Interviewer: How does a nanobody grip a site that mixes acidic side chains, which favor water or a positive partner, with greasy and aromatic ones? Our target is a bacterial metallopeptidase family protein.

The target sequence is: MSDRPLQLTTEAFARIVEQAIARIPEEIRAVLDNVLISVKDRPTAAMLAEVGLGPDEPLFGIFLGVPLNERSLADPPLYPDTIHIFQDPLEEYCATREQLIEEIEITVVHEIAHFVGFSDEELERLGYG

The starting nanobody is: EVQLVESGGRLVRTGGSLRLSCAASGFTFSKYHMGWFRQAPGKEREVVAAIMRSGNKTWHADSVKGRFTISRDNAKNTVYLQMNSLKPEDTAVYYCAATRIFSWAPSSMKYWGQGTQVTVSS

The two are predicted to dock like this:
Amino acid sequence: MSDRPLQLTTEAFARIVEQAIARIPEEIRAVLDNVLISVKDRPTAAMLAEVGLGPDEPLFGIFLGVPLNERSLADPPLYPDTIHIFQDPLEEYCATREQLIEEIEITVVHEIAHFVGFSDEELERLGYG
Amino acid sequence: EVQLVESGGRLVRTGGSLRLSCAASGFTFSKYHMGWFRQAPGKEREVVAAIMRSGNKTWHADSVKGRFTISRDNAKNTVYLQMNSLKPEDTAVYYCAATRIFSWAPSSMKYWGQGTQVTVSS
């Protein structure tokens, strides 16, 4: 029998995302009160190109929006600030539920860092550097 | 001080084999995904292979699949690149790099080594 990758229902995966977010320290997690979390199957080719990746390169997540330190009060955003989490790449590259939770946690924290402009020093202090 | 130190680059004949090593220090190696990149003269740096922090999953560029194998030893803080069936087009400076986030983009790498030269002669 060949080994199988993780294959979760959309609902089960969403619960794992919730578990991963719950592990994030409160000072970081509170930022998500103003950010949507969206689960998608895979990134589009346009999303991959946006971050400089080729079409066969995996991506676990991406922030879509304008970082707070770059935001203009005169130019409201066209879309809600959103972190997309990509289920298929995560299941392909993670062998266990715990690994999946950990990679989602790291992904969300780093996308939040882009959104709020956290320094490398602040990420290091919080254990994500 | 964080260091990534590559070794093992040398001149080798077409069809030959070579093993690169990258010794890491100054950070918690087991928390980092690792990659091997290469840069030929006049070209942009490109990802060659990458490995998850646990070592359970790897990725290889199509140009090296079946010939190159990335591996890691977390007890020794070392990542390796086994290079078989070498071709002249594999000639480049090879760099190891480390990141906490799962991305093979060069801009996503937090730490870089200084590089080791691999030259493949006909």
């Amino acid at each position: 029998m060949s080994d199988r990758p993780l294959q979760l229902t959309t609902e089960a995966f969403a619960r794992i995302v919730e578990q991963a977010i719950a592990r994030i320290p409160e000072e970081i997690r509170a930022v998500l009160d103003n950010v949507l979390i969206s689960v998608k199957d895979r990134p589009t080719a346009a999303m991959l190109a946006e971050v400089g990746l080729g079409p066969d390169e995996p991506l676990f997540g991406i922030f879509l929006g304008v970082p707070l330190n770059e935001r203009s009060l005169a130019d409201p955003p066209l879309y809600p600030d959103t972190i997309h989490i990509f289920q298929d790449p995560l299941e392909e590259y993670c062998a266990t539920r715990e690994q999946l939770i950990e990679e989602i946690e790291i992904t969300v924290v780093h996308e939040i860092a882009h959104f709020v402009g956290f320094s490398d020093e602040e990420l290091e202090r919080l254990g994500y550097g | 001080e964080v260091q990534l130190v590559e070794s093992g680059g040398r001149l080798v004949r077409t069809g030959g084999s070579l093993r690169l090593s990258c010794a890491a220090s100054g950070f918690t190696f087991s928390k980092y995904h690792m990659g091997w990149f290469r840069q030929a003269p006049g070209k942009e740096r490109e990802v060659v292979a990458a490995i998850m922090r646990s070592g359970n999953k790897t990725w290889h560029a199509d140009s090296v699949k079946g010939r190159f194998t990335i591996s890691r030893d977390n007890a020794k803080n070392t990542v390796y690149l086994q290079m078989n069936s070498l071709k002249p087009e594999d000639t480049a400076v090879y760099y190891c790099a480390a990141t906490r986030i799962f991305s093979w983009a060069p801009s996503s790498m937090k730490y870089w080594g200084q590089g080791t030269q691999v030259t493949v002669s006909s």

Designer: Every structure and binding outcome here comes from computation rather than experiment. Numbering runs sequentially along each chain, without an antibody scheme. Each round mutates the best design so far, the template.

Interviewer: Is mutating the binder's Tyr32 to Leu, in CDR1, a downgrade?

Designer: Yes, a predicted downgrade. Tyr32 hydrogen-bonds to the backbone of target Gly129, which a leucine side chain cannot do. That may be the cause, though the variant has no reliable pose.

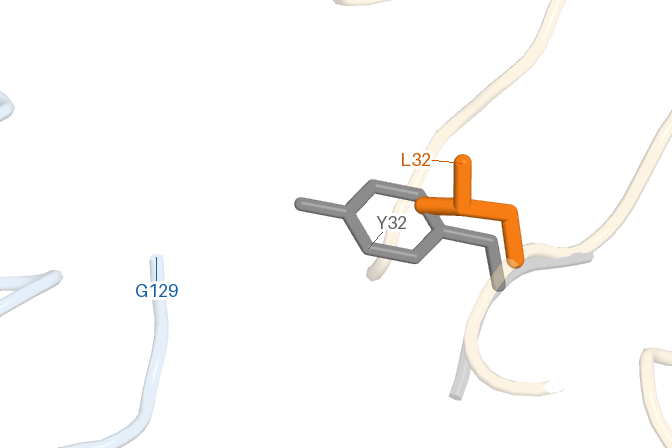
Tyr32 to Leu near target Gly129, with the old side chain gray, the new one orange and the target blue. In every panel, a dashed line is a polar contact in that particular model; some don't hold up in repeat predictions, and the text doesn't count them.

Interviewer: How does Thr58 to Val, in CDR2, compare with the template?

Designer: It is predicted to bind about as well, so the template stays. Both residues only graze target Tyr93, suggesting the hydroxyl adds little.

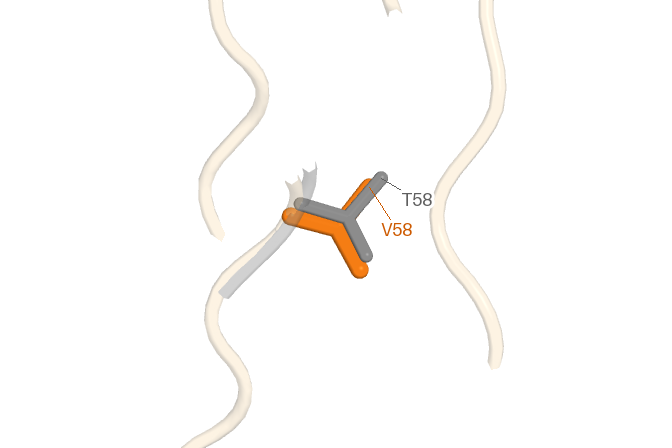
Thr58 to Val, with no target residue near enough to draw.

Interviewer: Does Ser108 to Asn, in CDR3, damage the interface?

Designer: No, predicted binding benefits, and this becomes the template. Neither residue keeps steady contact with the target, so the contacts don't explain the gain.

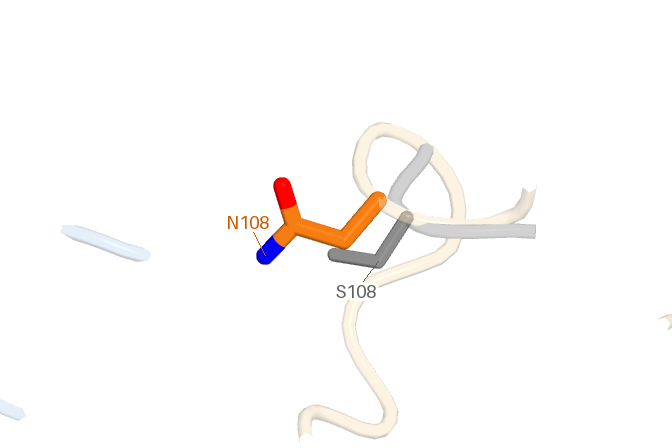
Ser108 to Asn, with no target residue near enough to draw.

Interviewer: Do Ser54 to Gly, Ile101 to Gly and Ser103 to His together strengthen or weaken binding?

Designer: They are predicted to weaken it greatly. In the template, Ser54 hydrogen-bonds to target Gln99, while CDR3's Ile101 rests against target His110 and Ser103 brushes target Leu53. The variant cannot be placed confidently; the glycines may remove contacts and loosen both loops.

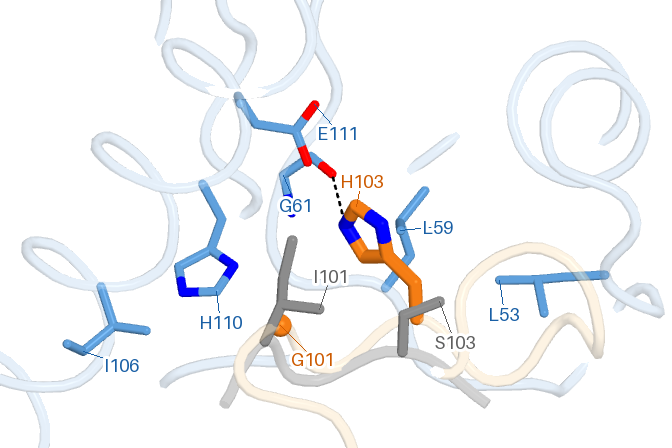
Ser103 to His and Ile101 to Gly near target Leu53, His110 and Glu111.

Interviewer: Should Lys57 to Trp, in CDR2, count as a downgrade?

Designer: Yes, a large predicted one. Lys57 lies against target Tyr93. A rigid indole may not fit where flexible lysine does, but its placement is uncertain.

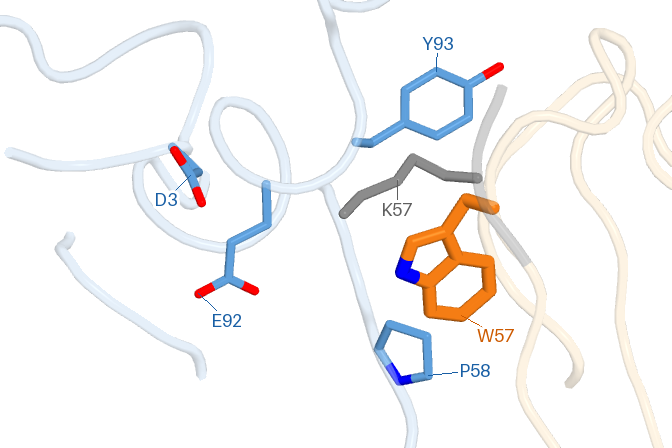
Lys57 to Trp near target Asp3, Glu92 and Tyr93.

Interviewer: How does the Ile101 to Asp variant bind?

Designer: Far more weakly in the prediction, with no dependable pose. Aspartate probably gives up isoleucine's nonpolar packing against target His110 while bringing negative charge into an acidic site.

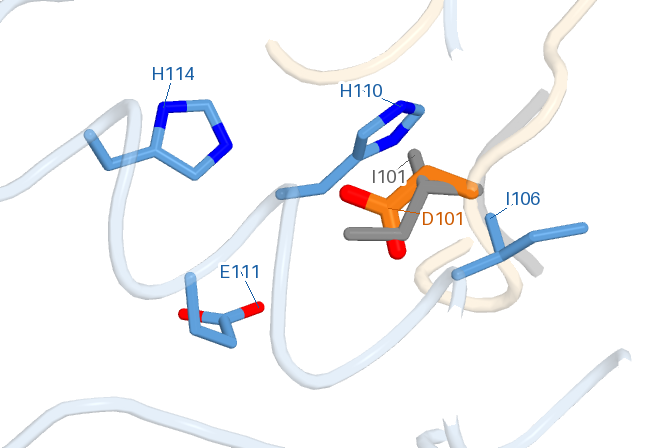
Ile101 to Asp near target Ile106, His110 and Glu111.

Interviewer: Do Arg53 to Lys, Thr58 to Ile and Phe102 to Thr harm the interface?

Designer: Yes, predicted binding suffers badly. Arg53 forms salt bridges with target Glu102 and Glu103, and Phe102 nestles against target Pro58, Phe60 and Tyr93, while Thr58 is peripheral. Losing the ring could be costly, but the new contacts are unresolved and no mutation is isolated.

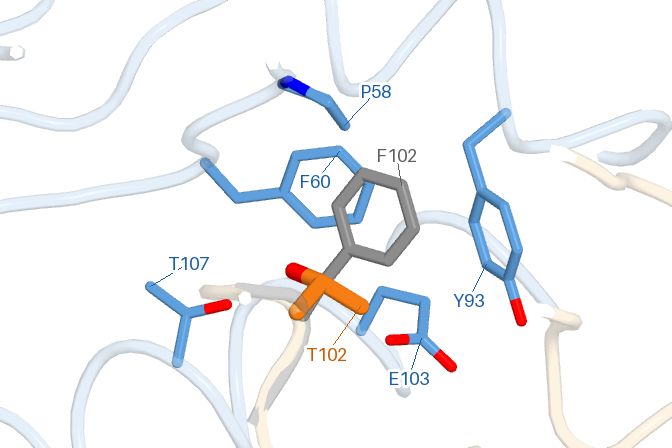
Phe102 to Thr near target Pro58, Phe60 and Tyr93.

Interviewer: Does the binder's Lys110 to His, in CDR3, strengthen or weaken binding?

Designer: It is predicted to weaken it. Lys110 forms a salt bridge with target Glu124 and leans on target Gly129. Shorter, mostly neutral histidine presumably loses that bridge, though no trustworthy pose confirms it.

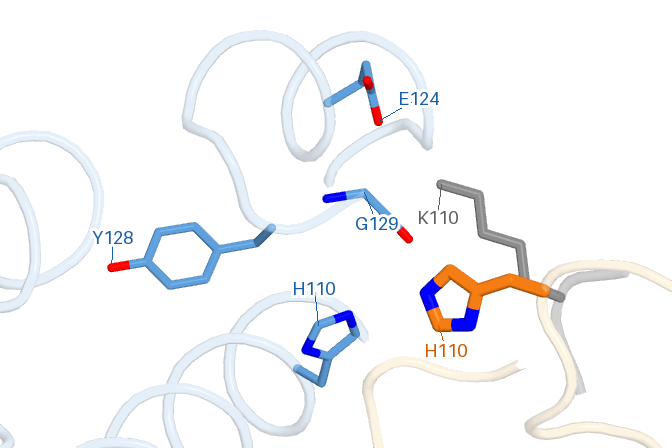
Binder Lys110 to His near target Glu124, Tyr128 and Gly129.

Interviewer: Is combining Ile101 to Ala, Ala105 to Gly and Lys110 to His a downgrade?

Designer: Yes, a steep computed downgrade, with no settled pose. Trimming Ile101 and Ala105 plausibly removes packing against target His110 and Leu53, respectively, on top of the lysine's loss.

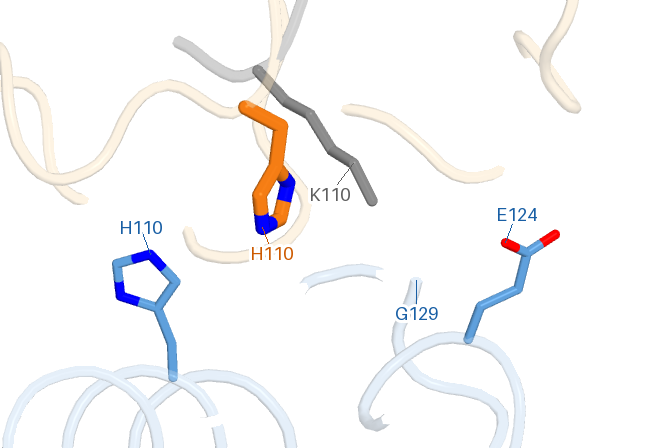
Binder Lys110 to His near target His110, Glu124 and Gly129.

Interviewer: Describe binding with His33 to Asn, Trp59 to Lys and Arg100 to Tyr.

Designer: It is modelled as far weaker. His33 hydrogen-bonds to target Glu103, and Arg100 lies against target Tyr128. Trp59 covers target Glu57 and Pro58 and hydrogen-bonds to the backbone of target Asp56. With every CDR altered and no clear pose, blame cannot be assigned.

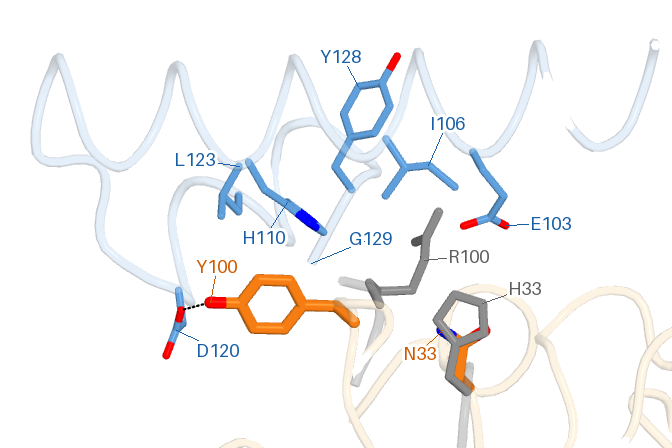
Arg100 to Tyr and His33 to Asn near target Glu103, Tyr128 and Gly129.

Interviewer: Do Asn56 to Asp, Ile101 to His and Ala105 to Gly damage the interface?

Designer: No, predicted binding holds, and the template stays. His101 still packs against target His110, suggesting that a ring can stand in for isoleucine. Position 56 trades a hydrogen bond to the backbone of target Tyr93 for a brush with target Ala95, and Gly105 scarcely reaches target Leu53. The binder's Arg100 and Trp104 also lose their packing.

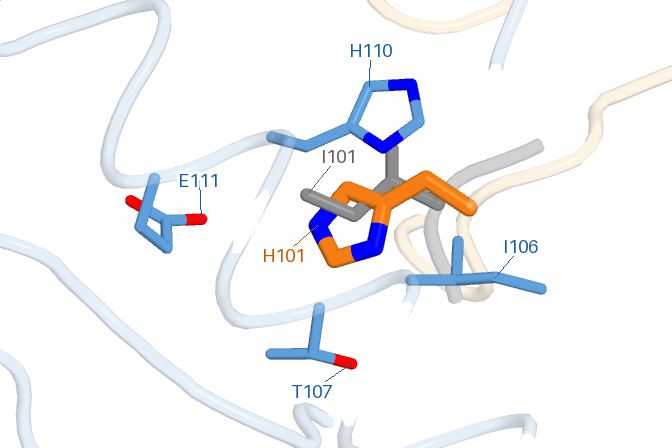
Ile101 to His near target Ile106, Thr107 and His110.

Interviewer: Do Met52 to Ile, Phe102 to Gly and Lys110 to His strengthen or weaken binding?

Designer: They are predicted to weaken it sharply, leaving the pose uncertain. Met52, in CDR2, sits against target Tyr93 and Glu103. Glycine would vacate Phe102's hydrophobic patch, a plausible but unisolated cause.

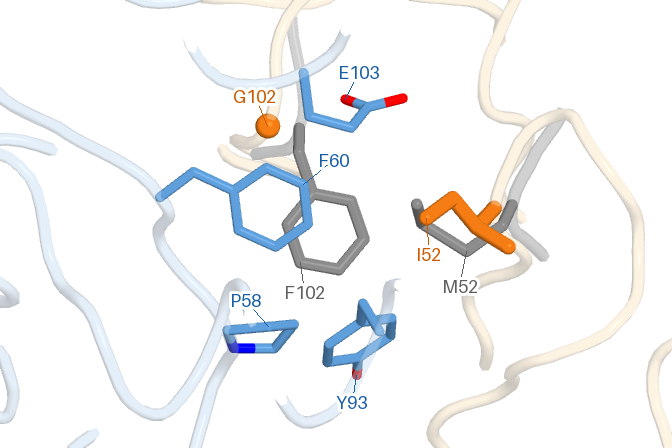
Phe102 to Gly and Met52 to Ile near target Pro58, Phe60 and Tyr93.

Interviewer: Are Phe102 to Met, Ala105 to Thr and Lys110 to Asn a downgrade?

Designer: Yes, a predicted downgrade. Methionine might preserve some of the ring's greasy contact, while asparagine cannot form a salt bridge with target Glu124. Without a firm pose, this remains inference.

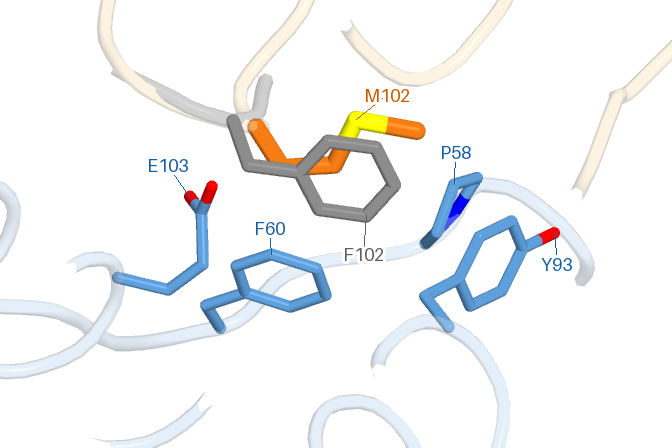
Phe102 to Met near target Pro58, Phe60 and Tyr93.

Interviewer: How do Ser54 to Gln, Lys57 to Trp and Lys110 to Ala fare?

Designer: Predicted binding is far weaker, with no convincing pose. Contacts with target Gln99, Tyr93 and Glu124 are all at stake, and the tryptophan, damaging alone, may suffice to explain it.

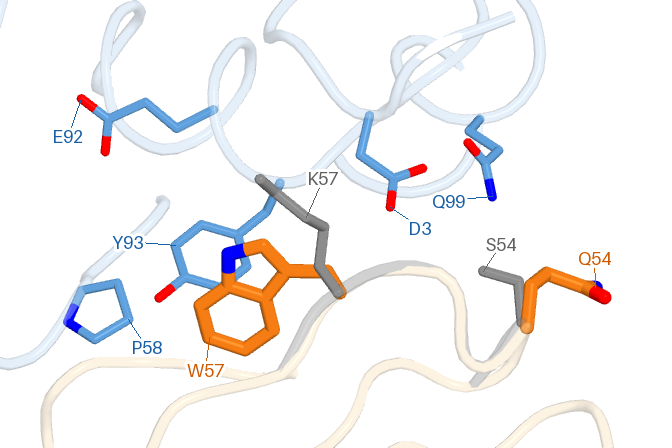
Lys57 to Trp and Ser54 to Gln, laid onto the template's pose, near target Tyr93 and Gln99.

Interviewer: Do Met52 to Ile, Ser103 to Arg and Lys110 to His hurt the interface?

Designer: No, predicted binding benefits greatly, and all three enter the template. Where Ser103 only skims target Leu53, Arg103 lies along target Val51, Leu53 and Leu59, hydrogen-bonds to the backbone of target Gly61 and forms a salt bridge with target Glu111. Arginine's greasy stem and charged tip seem to suit this mixed surface.

Meanwhile, Ile52 keeps target Tyr93 but loses target Glu103, binder His110 lacks the bridge to target Glu124, and Trp104 leaves target Pro58. Arginine probably outweighs those losses, although it is never tested alone.

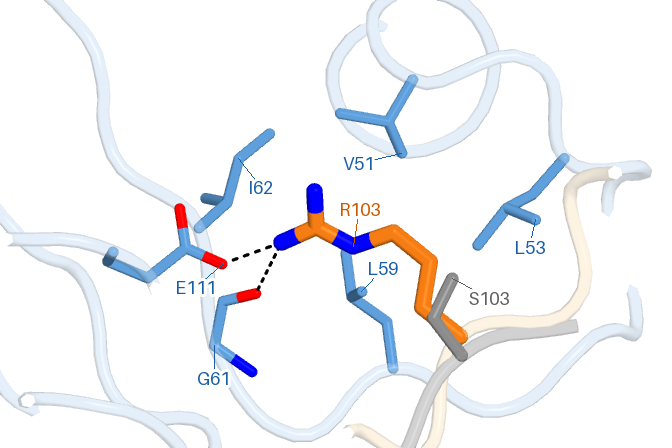
Ser103 to Arg near target Val51, Leu53, Leu59, Gly61 and Glu111.

Interviewer: Does Asn56 to Pro, in CDR2, strengthen or weaken binding?

Designer: It is predicted to strengthen it, and is kept. Asn56 now only grazes target Tyr93, Ala95 and Gln99, and proline makes no lasting contact. The contacts don't explain this, though proline might stiffen the loop.

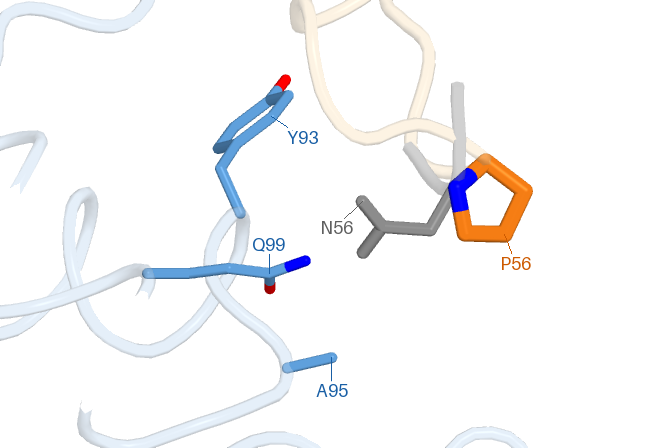
Asn56 to Pro near target Tyr93, Ala95 and Gln99.

Interviewer: Which design comes out best overall?

Designer: This template, carrying Met52 to Ile, Asn56 to Pro, Ser103 to Arg, Ser108 to Asn and Lys110 to His. It is predicted to bind far better than the start, with a confidently modelled interface.

Its sequence is: EVQLVESGGRLVRTGGSLRLSCAASGFTFSKYHMGWFRQAPGKEREVVAAIIRSGPKTWHADSVKGRFTISRDNAKNTVYLQMNSLKPEDTAVYYCAATRIFRWAPSNMHYWGQGTQVTVSS

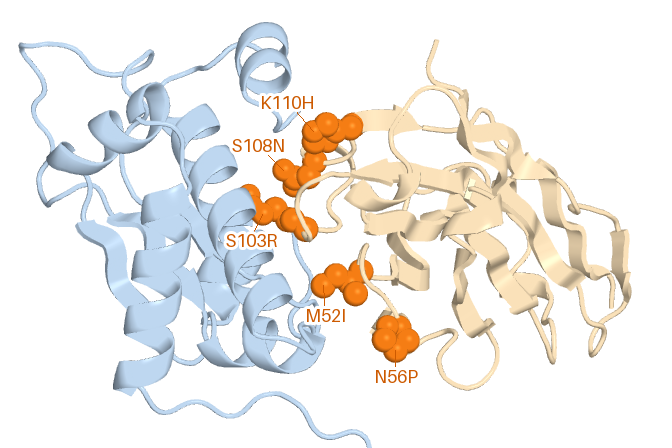
The final complex, with the target pale blue, the binder pale orange and side chains that differ from the start as orange spheres.

Interviewer: What does this target want from a binder?

Designer: The predictions favor positive charges paired with its acids, surrounded by close packing. In CDR3, that means Arg103 reaching target Glu111, an aromatic ring at 102 against target Pro58, Phe60 and Tyr93, and a substantial side chain at 101, isoleucine or perhaps histidine, against target His110.

Elsewhere, they favor keeping Arg53 beside target Glu102 and Glu103, hydrogen bonds from His33 and Ser54, and packing from Ile52, Lys57 and Trp59 around target Tyr93, with Lys57 also pairing with target Asp3. Pro56 and Asn108 help without steady contact.

They disfavor aspartate at 101, tryptophan at 57, leucine at 32, and the combinations that shrink 101 or 102. Histidine at binder position 110 is a predicted cost alone, and appears affordable only in the designs that also carry Arg103.